# Mutating a nanobody against a Bacteroides DUF6565 protein

Our target was a DUF6565 domain-containing protein from an unclassified Bacteroides. The site lay mostly on helices, where charged side chains mixed with aromatic and aliphatic ones.

Target sequence: MFAVLVLCACNDSKETYLIDFNSFVEDVKTESPNYTEEDWNAANTKYDKFITIIDEQFSEQLTPEEKMNLSKQKGIYQALKLKNKAKQAKDSIENEIKQRVTETEDMQEGIE

The binder was a 119-residue nanobody, which began as: EVQLLESGGGLVQPGGSLRLSCAASGRTFSTLVMAWFRQAPGKERELVSEILGNNITNYADSVKGRFTISRDNSKNTLYLQMNSLKPEDTAVYYCNAEILSTALPSDYWGQGTLVTVSS

Modelled complex:
């Protein structure tokens, strides 16, 4: 008679995805200061796949509380991503300045 | 820890059918992608079919219309129904799961099951 309860347990995949998304974002928050560019590319790809699943399979089933938490976690992830882009841009500018200084020094030595 | 175990491989005549299973065990997890790969002797491993989440499916061109990927979350099992088998389908078939719950890396692989399609 209660074999139906096992089938209802299969519907927990929405809650499991939401819990695991929270864990993923927290892991990125903790570990991303040490990420390489390749690590960020992989993390961004994983993020996009997860958002695709939510949008196509669960968006109509989300409660207001789940929508709010999902928006918070998306915001945290995007902030981490923007922080990394700003760091990369700063590093690129510093390297360009160093290269131009080196090139100027090489020209002075060659003239002399 | 997550373990993937394939079964259902064997020897089959051309035109025949097999159903592969991949049982997941260990801790409860959400998957981003579950997939079947295959590796024929002397060739590189190639993607056969994938399922994103519960029902978003993709197939290699060589198997479209012949193979069907599905999953049963209540049994933590991934399936590959292989119909109209050809000798070129002979390979070791591997189950793969990309897991959401942790950061990089997140893939798990089974040990594989051999499918032989004899002419």
């Amino acid at each position: 008679m209660f074999a139906v309860l096992v089938l209802c347990a299969c519907n927990d995949s929405k809650e499991t995805y939401l819990i695991d998304f929270n864990s993923f974002v927290e892991d990125v928050k903790t570990e991303s200061p040490n990420y390489t560019e390749e690590d960020w590319n992989a993390a961004n790809t994983k993020y996009d796949k997860f958002i695709t699943i939510i949008d196509e399979q669960f968006s109509e089933q989300l409660t207001p509380e789940e929508k709010m938490n999902l928006s918070k976690q998306k915001g945290i992830y995007q902030a981490l991503k923007l922080k990394n882009k700003a760091k990369q841009a700063k590093d690129s500018i510093e390297n360009e300045i160093k290269q131009r200084v080196t090139e100027t020094e090489d020209m002075q030595e060659g003239i002399e | 820890e997550v373990q993937l175990l394939e079964s259902g491989g064997g020897l089959v005549q051309p035109g025949g059918s097999l159903r592969l299973s991949c049982a997941a065990s260990g801790r409860t997890f959400s998957t981003l992608v579950m997939a079947w790969f295959r590796q024929a002797p002397g060739k590189e491993r190639e993607l056969v079919s994938e399922i994103l989440g519960n029902n978003i499916t993709n197939y290699a061109d060589s198997v479209k219309g012949r193979f069907t990927i599905s999953r049963d979350n209540s049994k933590n099992t991934l399936y590959l129904q292989m119909n109209s088998l050809k000798p070129e389908d002979t390979a070791v078939y591997y189950c793969n799961a990309e897991i959401l719950s942790t950061a990089l890396p997140s893939d798990y692989w089974g040990q594989g099951t051999l499918v032989t399609v004899s002419s």

Residues are numbered sequentially along each chain, not by an antibody scheme. Nothing here was measured: all structures and binding effects were computed. Each variant was made from, and compared with, the best design so far, which I'll call the baseline.

## Around the three binding loops

With glutamate in place of Gly53 in CDR2, predicted binding came out far weaker than for the baseline. The glycine had only grazed the target's Tyr17, Ile53 and Gln57, and the variant could not be placed reliably. Probably a charged side chain did not fit that close, largely nonpolar spot.

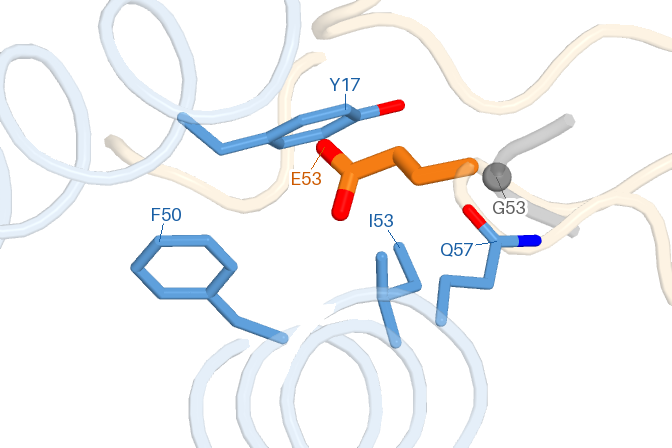
Glutamate in place of Gly53, overlaid on the earlier pose near target Tyr17, Phe50, Ile53 and Gln57, with the old residue gray, the new orange and the target blue. In every panel, a dashed line is a polar contact in that particular model; the discussion ignores those that don't recur across predictions.

For glutamine in place of Ile99 in CDR3, the model reported essentially unaltered binding. Both residues made a backbone hydrogen bond to the target's Lys46, suggesting that the side chain mattered little. Hydrogen bonds from binder Ser30 to target Asp20 and binder Thr31 to target Tyr17 disappeared without evident cost.

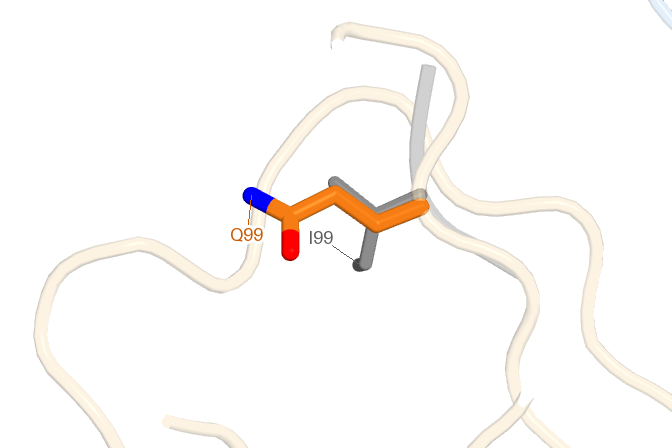
Glutamine in place of Ile99, with no target residue close enough to draw.

In silico, histidine in place of Ser30 in CDR1 left affinity on par with the baseline. Serine had hydrogen-bonded to the target's Asp20, whereas histidine merely brushed it, so that bond again looked dispensable.

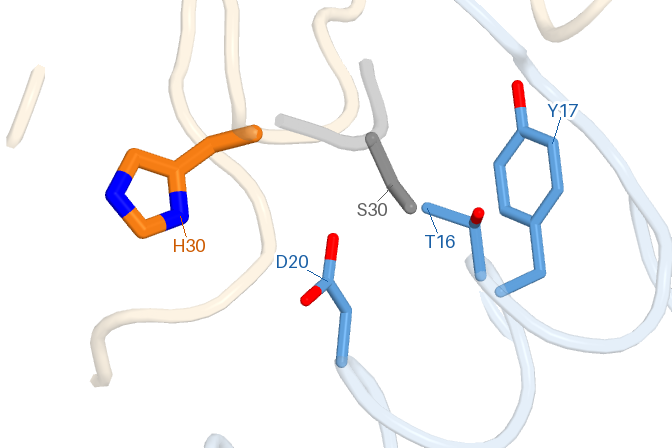
Histidine in place of Ser30, near target Thr16, Tyr17 and Asp20.

With histidine in place of Leu52 in CDR2, modelled binding was far weaker. Leucine had rested against the target's Lys49, Thr52 and Ile53, and the variant found no convincing pose. A polar, rigid ring presumably suited their hydrocarbon surfaces poorly.

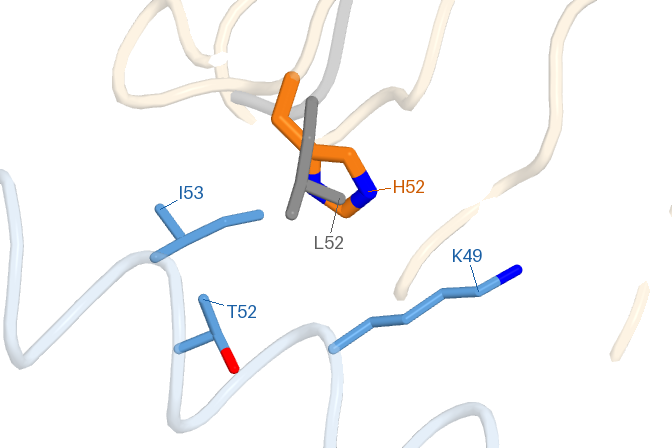
Histidine in place of Leu52, overlaid on the earlier pose beside target Lys49, Thr52 and Ile53.

For valine in place of Thr31 in CDR1, the prediction was impaired binding. Threonine had made a backbone hydrogen bond with the target's Tyr17; with valine, the pose became uncertain. These side chains have similar shapes, so the lost hydroxyl may have mattered, though the contacts did not show how.

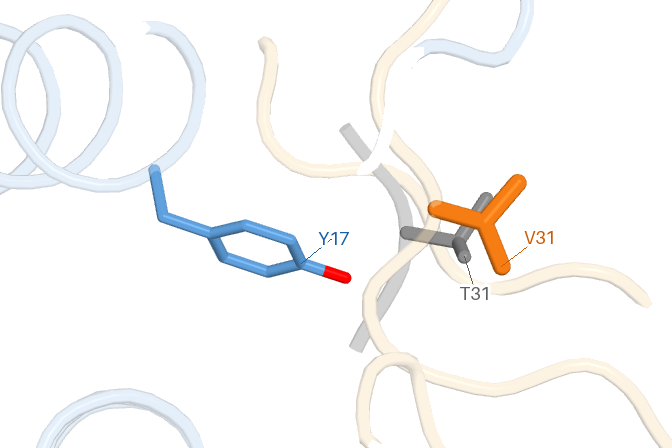
Valine in place of Thr31, near target Tyr17.

## CDR3 and the target's lysines

Computed affinity with arginine in place of Ile99 roughly matched the baseline. The backbone bond to the target's Lys46 survived. Elsewhere, CDR1 rearranged its contacts and binder Glu50 gained a salt bridge to target Lys49, without net benefit.

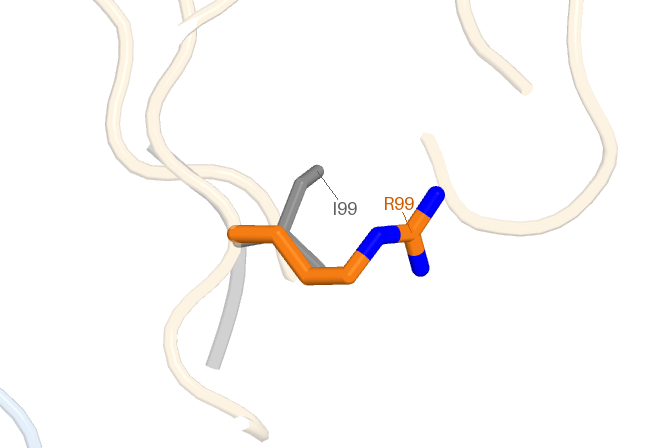
Arginine in place of Ile99, with no target residue within drawing range.

With glutamate in place of Ile99, predicted binding came out about equal too. CDR1 shifted again, but the bond to target Lys46 persisted. Position 99 had now accepted nonpolar, polar, positive and negative side chains, as expected if it worked through its backbone.

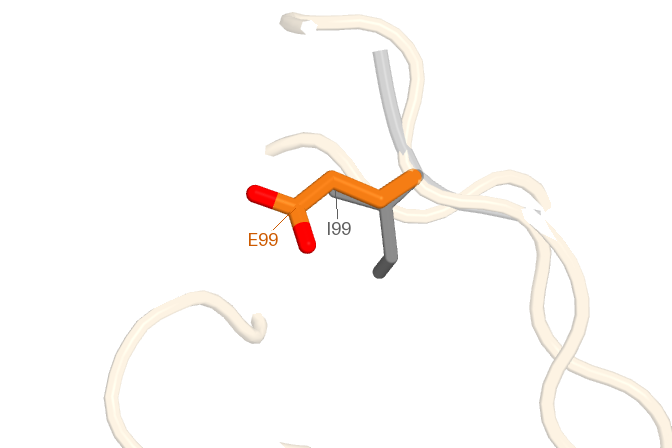
Glutamate in place of Ile99, with no target residue near enough to show.

For alanine in place of Ser101 in CDR3, the model reported improved binding, and this variant became the baseline. Alanine kept serine's packing against the target's Asp20, adding a backbone hydrogen bond to target Ser23 and a backbone-to-backbone bond with target Phe24. Binder Glu50 paired with target Lys49, and binder Glu98 settled against target Lys46, while CDR1 traded hydrogen bonds for packing. Removing the hydroxyl may have let the loop sit more snugly.

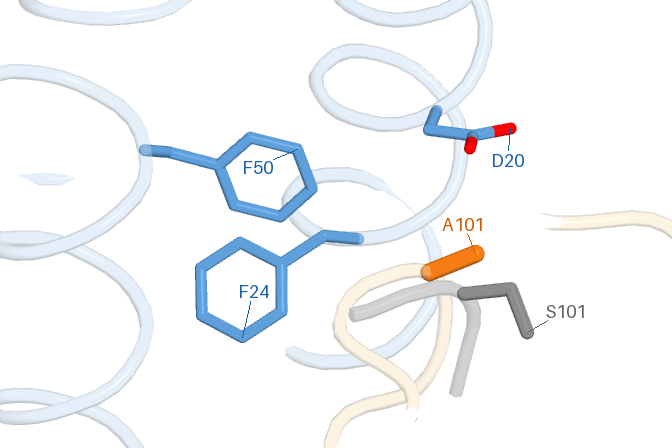
Alanine in place of Ser101, beside target Asp20, Phe24 and Phe50.

In silico, tryptophan in place of Glu98 in CDR3 sent affinity far below the new baseline. Glutamate had lain against the target's Lys46 and formed a salt bridge with its Lys49; tryptophan yielded no dependable pose. Lost charge, added bulk or both could have been responsible.

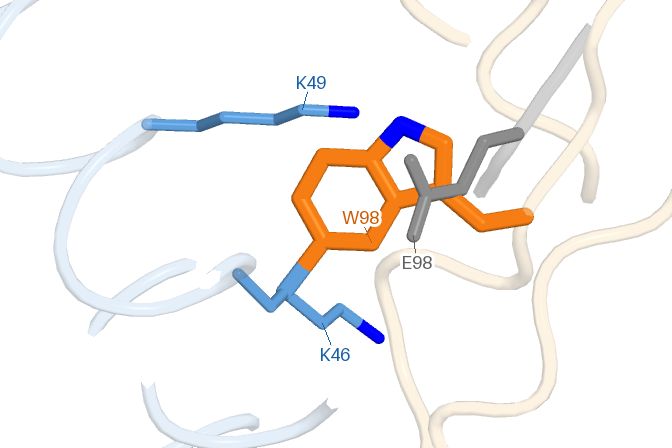
Tryptophan in place of Glu98, near target Lys46 and Lys49.

## CDR1 and CDR2

With alanine in place of Val33 in CDR1, predicted binding was weaker. Valine had packed against the target's Lys49, which alanine scarcely reached. Binder Thr31 also lost its packing against target Tyr17, as did binder Leu52 against target Thr52, so valine's bulk may have supported its neighbours.

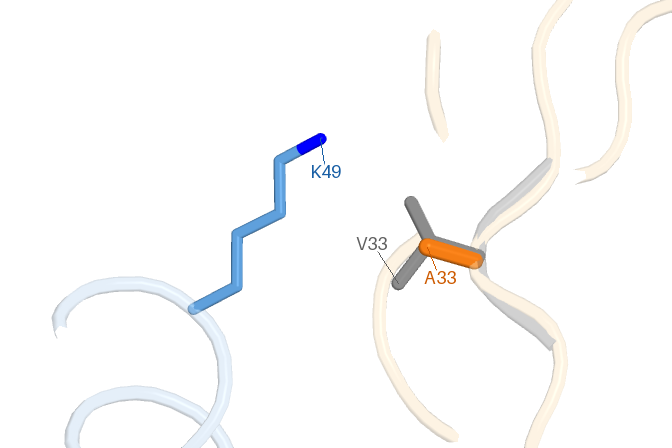
Alanine in place of Val33, beside target Lys49.

For glutamate in place of Asn54 in CDR2, the model returned much the same binding. Either residue made a backbone hydrogen bond to the target's Gln57, apparently regardless of charge.

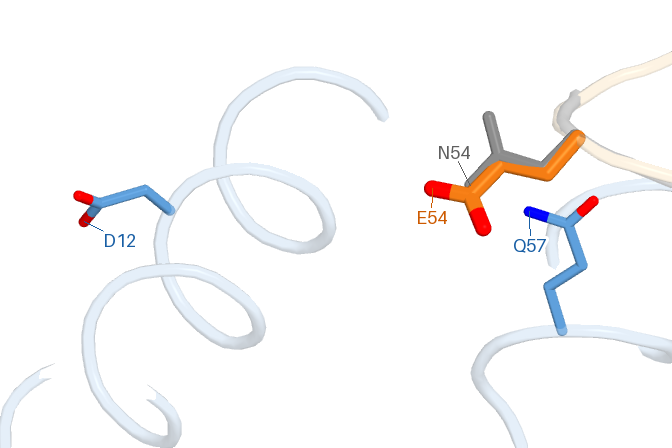
Glutamate in place of Asn54, near target Asp12 and Gln57.

Computed affinity with proline in place of Thr28 in CDR1 stayed about level with the baseline. Neither residue had a lasting contact with the target, and the loop seemed to tolerate proline's stiffness there.

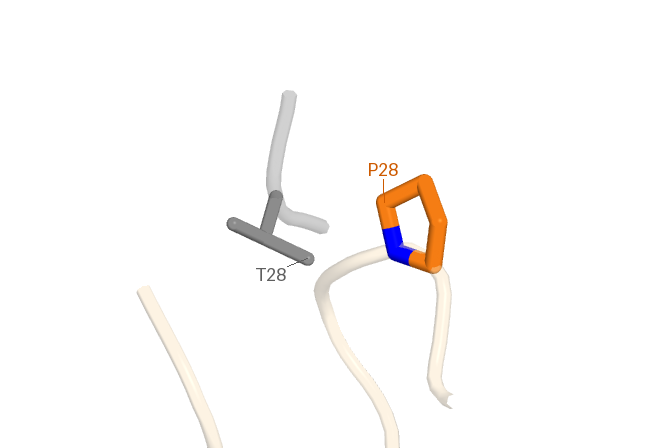
Proline in place of Thr28, with the old binder overlaid on the new pose and no target residue close enough to draw.

## CDR3 and neighbouring CDR1

With asparagine in place of Thr102 in CDR3, modelled binding came out weaker. The backbone hydrogen bond to the target's Lys46 remained, but binder Asn54 lost its bond to target Gln57. Perhaps replacing the compact, branched threonine tilted the binder enough to disturb CDR2.

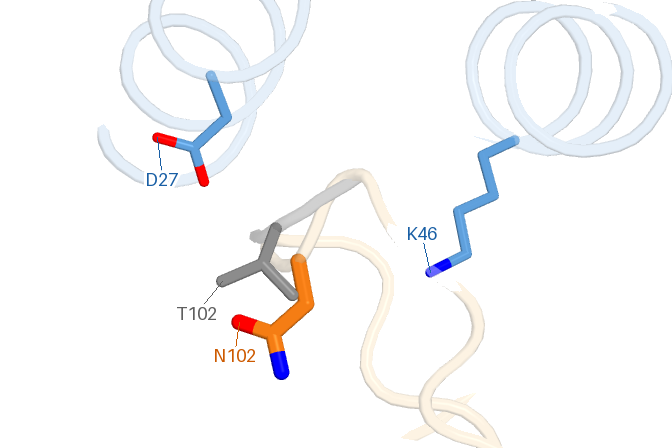
Asparagine in place of Thr102, near target Asp27 and Lys46.

For phenylalanine in place of Leu32 in CDR1, the prediction was essentially unchanged binding. Leucine had no consistent target contact in this baseline, whereas the ring reached the target's Leu7. Gains elsewhere, including a salt bridge from binder Glu98 to target Lys46, may have been offset by packing lost at binder Ile56 and Leu100.

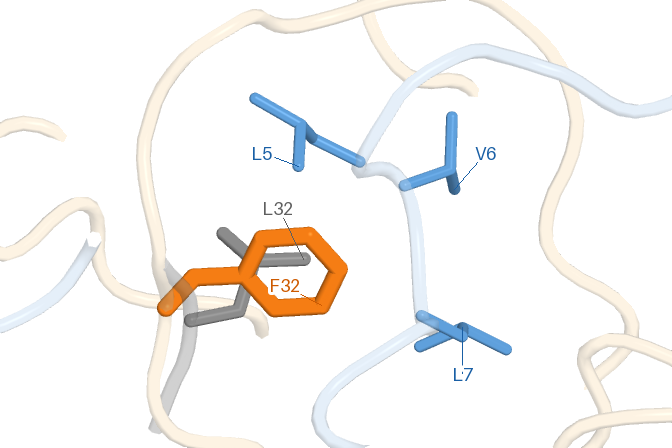
Phenylalanine in place of Leu32, near target Leu5, Val6 and Leu7.

In silico, affinity declined steeply with tyrosine in place of Thr102. Where threonine had made its backbone bond to target Lys46, tyrosine left no trustworthy pose to inspect. Both replacements tried here were larger than threonine, which suggested limited room.

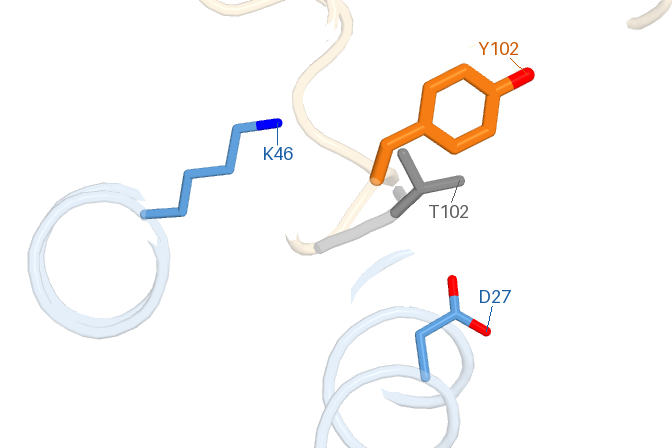
Tyrosine in place of Thr102, near target Asp27 and Lys46.

## CDR2 beside the target's Gln57

With phenylalanine in place of Asn55, predicted binding came out stronger, and the mutation joined Ala101 in the baseline. Asparagine had hardly met the target's Gln57; phenylalanine packed against it, and binder Asn54 now did too. The broad ring plausibly offered glutamine's methylenes and flat amide a better surface.

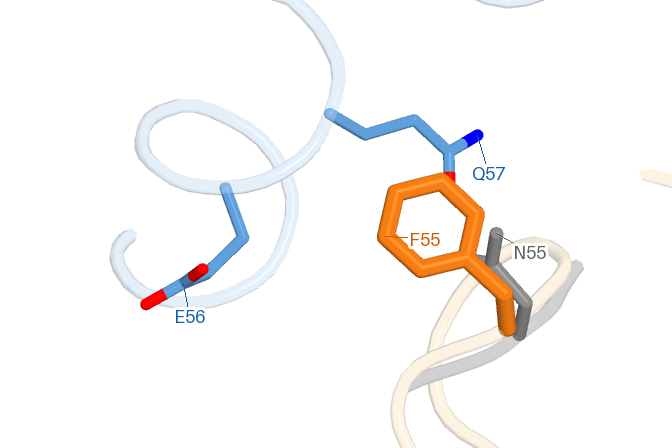
Phenylalanine in place of Asn55, beside target Glu56 and Gln57.

For glutamate in place of Asn54, now next to Phe55, the model again reported little change in binding. Both the backbone bond and the packing with target Gln57 were preserved, so asparagine's amide appeared unnecessary. The baseline stayed as it was.

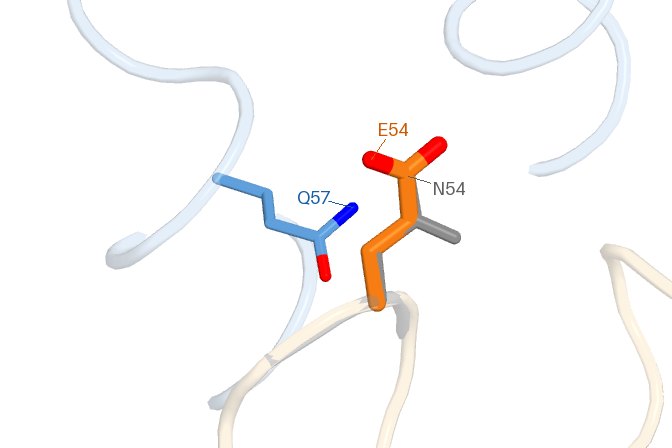
Glutamate in place of Asn54, beside target Gln57.

## CDR3 beside the target's Phe24

Computed affinity with proline in place of Ala103 improved over the baseline, and the mutation was kept. Alanine had rested on the target's Phe24; proline also covered its Asp27 and Val28. Binder Ala101 lost its backbone bonds to target Ser23 and Phe24, but broader packing, and perhaps a stiffer loop, seemed to outweigh that.

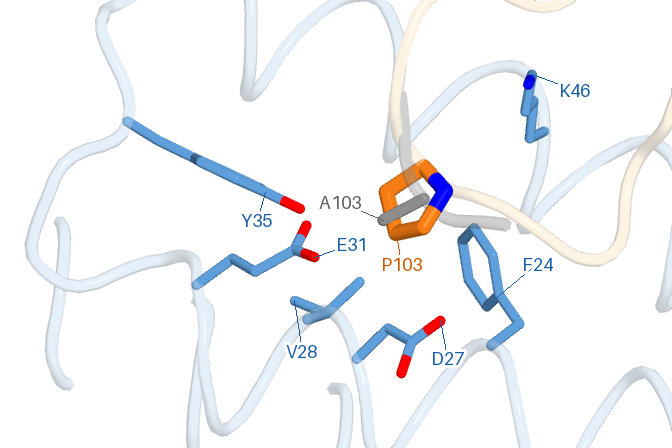
Proline in place of Ala103, among target Phe24, Asp27, Val28, Glu31, Tyr35 and Lys46.

## The whole interface

The best design carried phenylalanine in place of Asn55, alanine in place of Ser101 and proline in place of Ala103. It was predicted to bind far better than the starting nanobody, with moderate confidence in the modelled interface.

Its sequence was: EVQLLESGGGLVQPGGSLRLSCAASGRTFSTLVMAWFRQAPGKERELVSEILGNFITNYADSVKGRFTISRDNSKNTLYLQMNSLKPEDTAVYYCNAEILATPLPSDYWGQGTLVTVSS

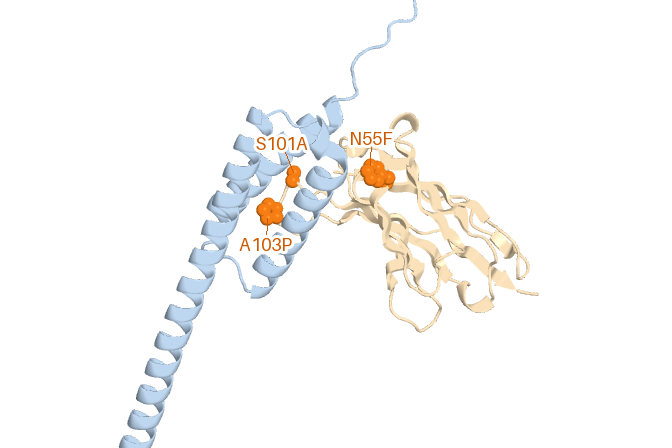
The final complex, with the target pale blue, the binder pale orange and the mutated side chains as orange spheres.

So what did this target want? Around its Lys46 and Lys49, the predictions favored acidic partners supported by aliphatic packing. Binder Glu50 and Glu98 paired with target Lys49, while binder Leu52 and Leu100 packed against it. Binder Ile99, Thr102, Leu104 and Ser106 hydrogen-bonded to target Lys46, mostly through backbone.

On the flanks, they favored well-fitted nonpolar side chains: a small alanine at binder position 101 against target Asp20, proline at 103 against target Phe24, Asp27 and Val28, and phenylalanine at 55 against target Gln57. Binder positions 28, 30, 32, 54 and 99 tolerated the mutations tried, without gain.

The predictions also favored keeping the binder's Gly53, Thr31 and Thr102. They argued against adding bulk at 53 or 102, putting a polar ring at 52, trimming Val33, or trading the negative charge at 98 for a large aromatic.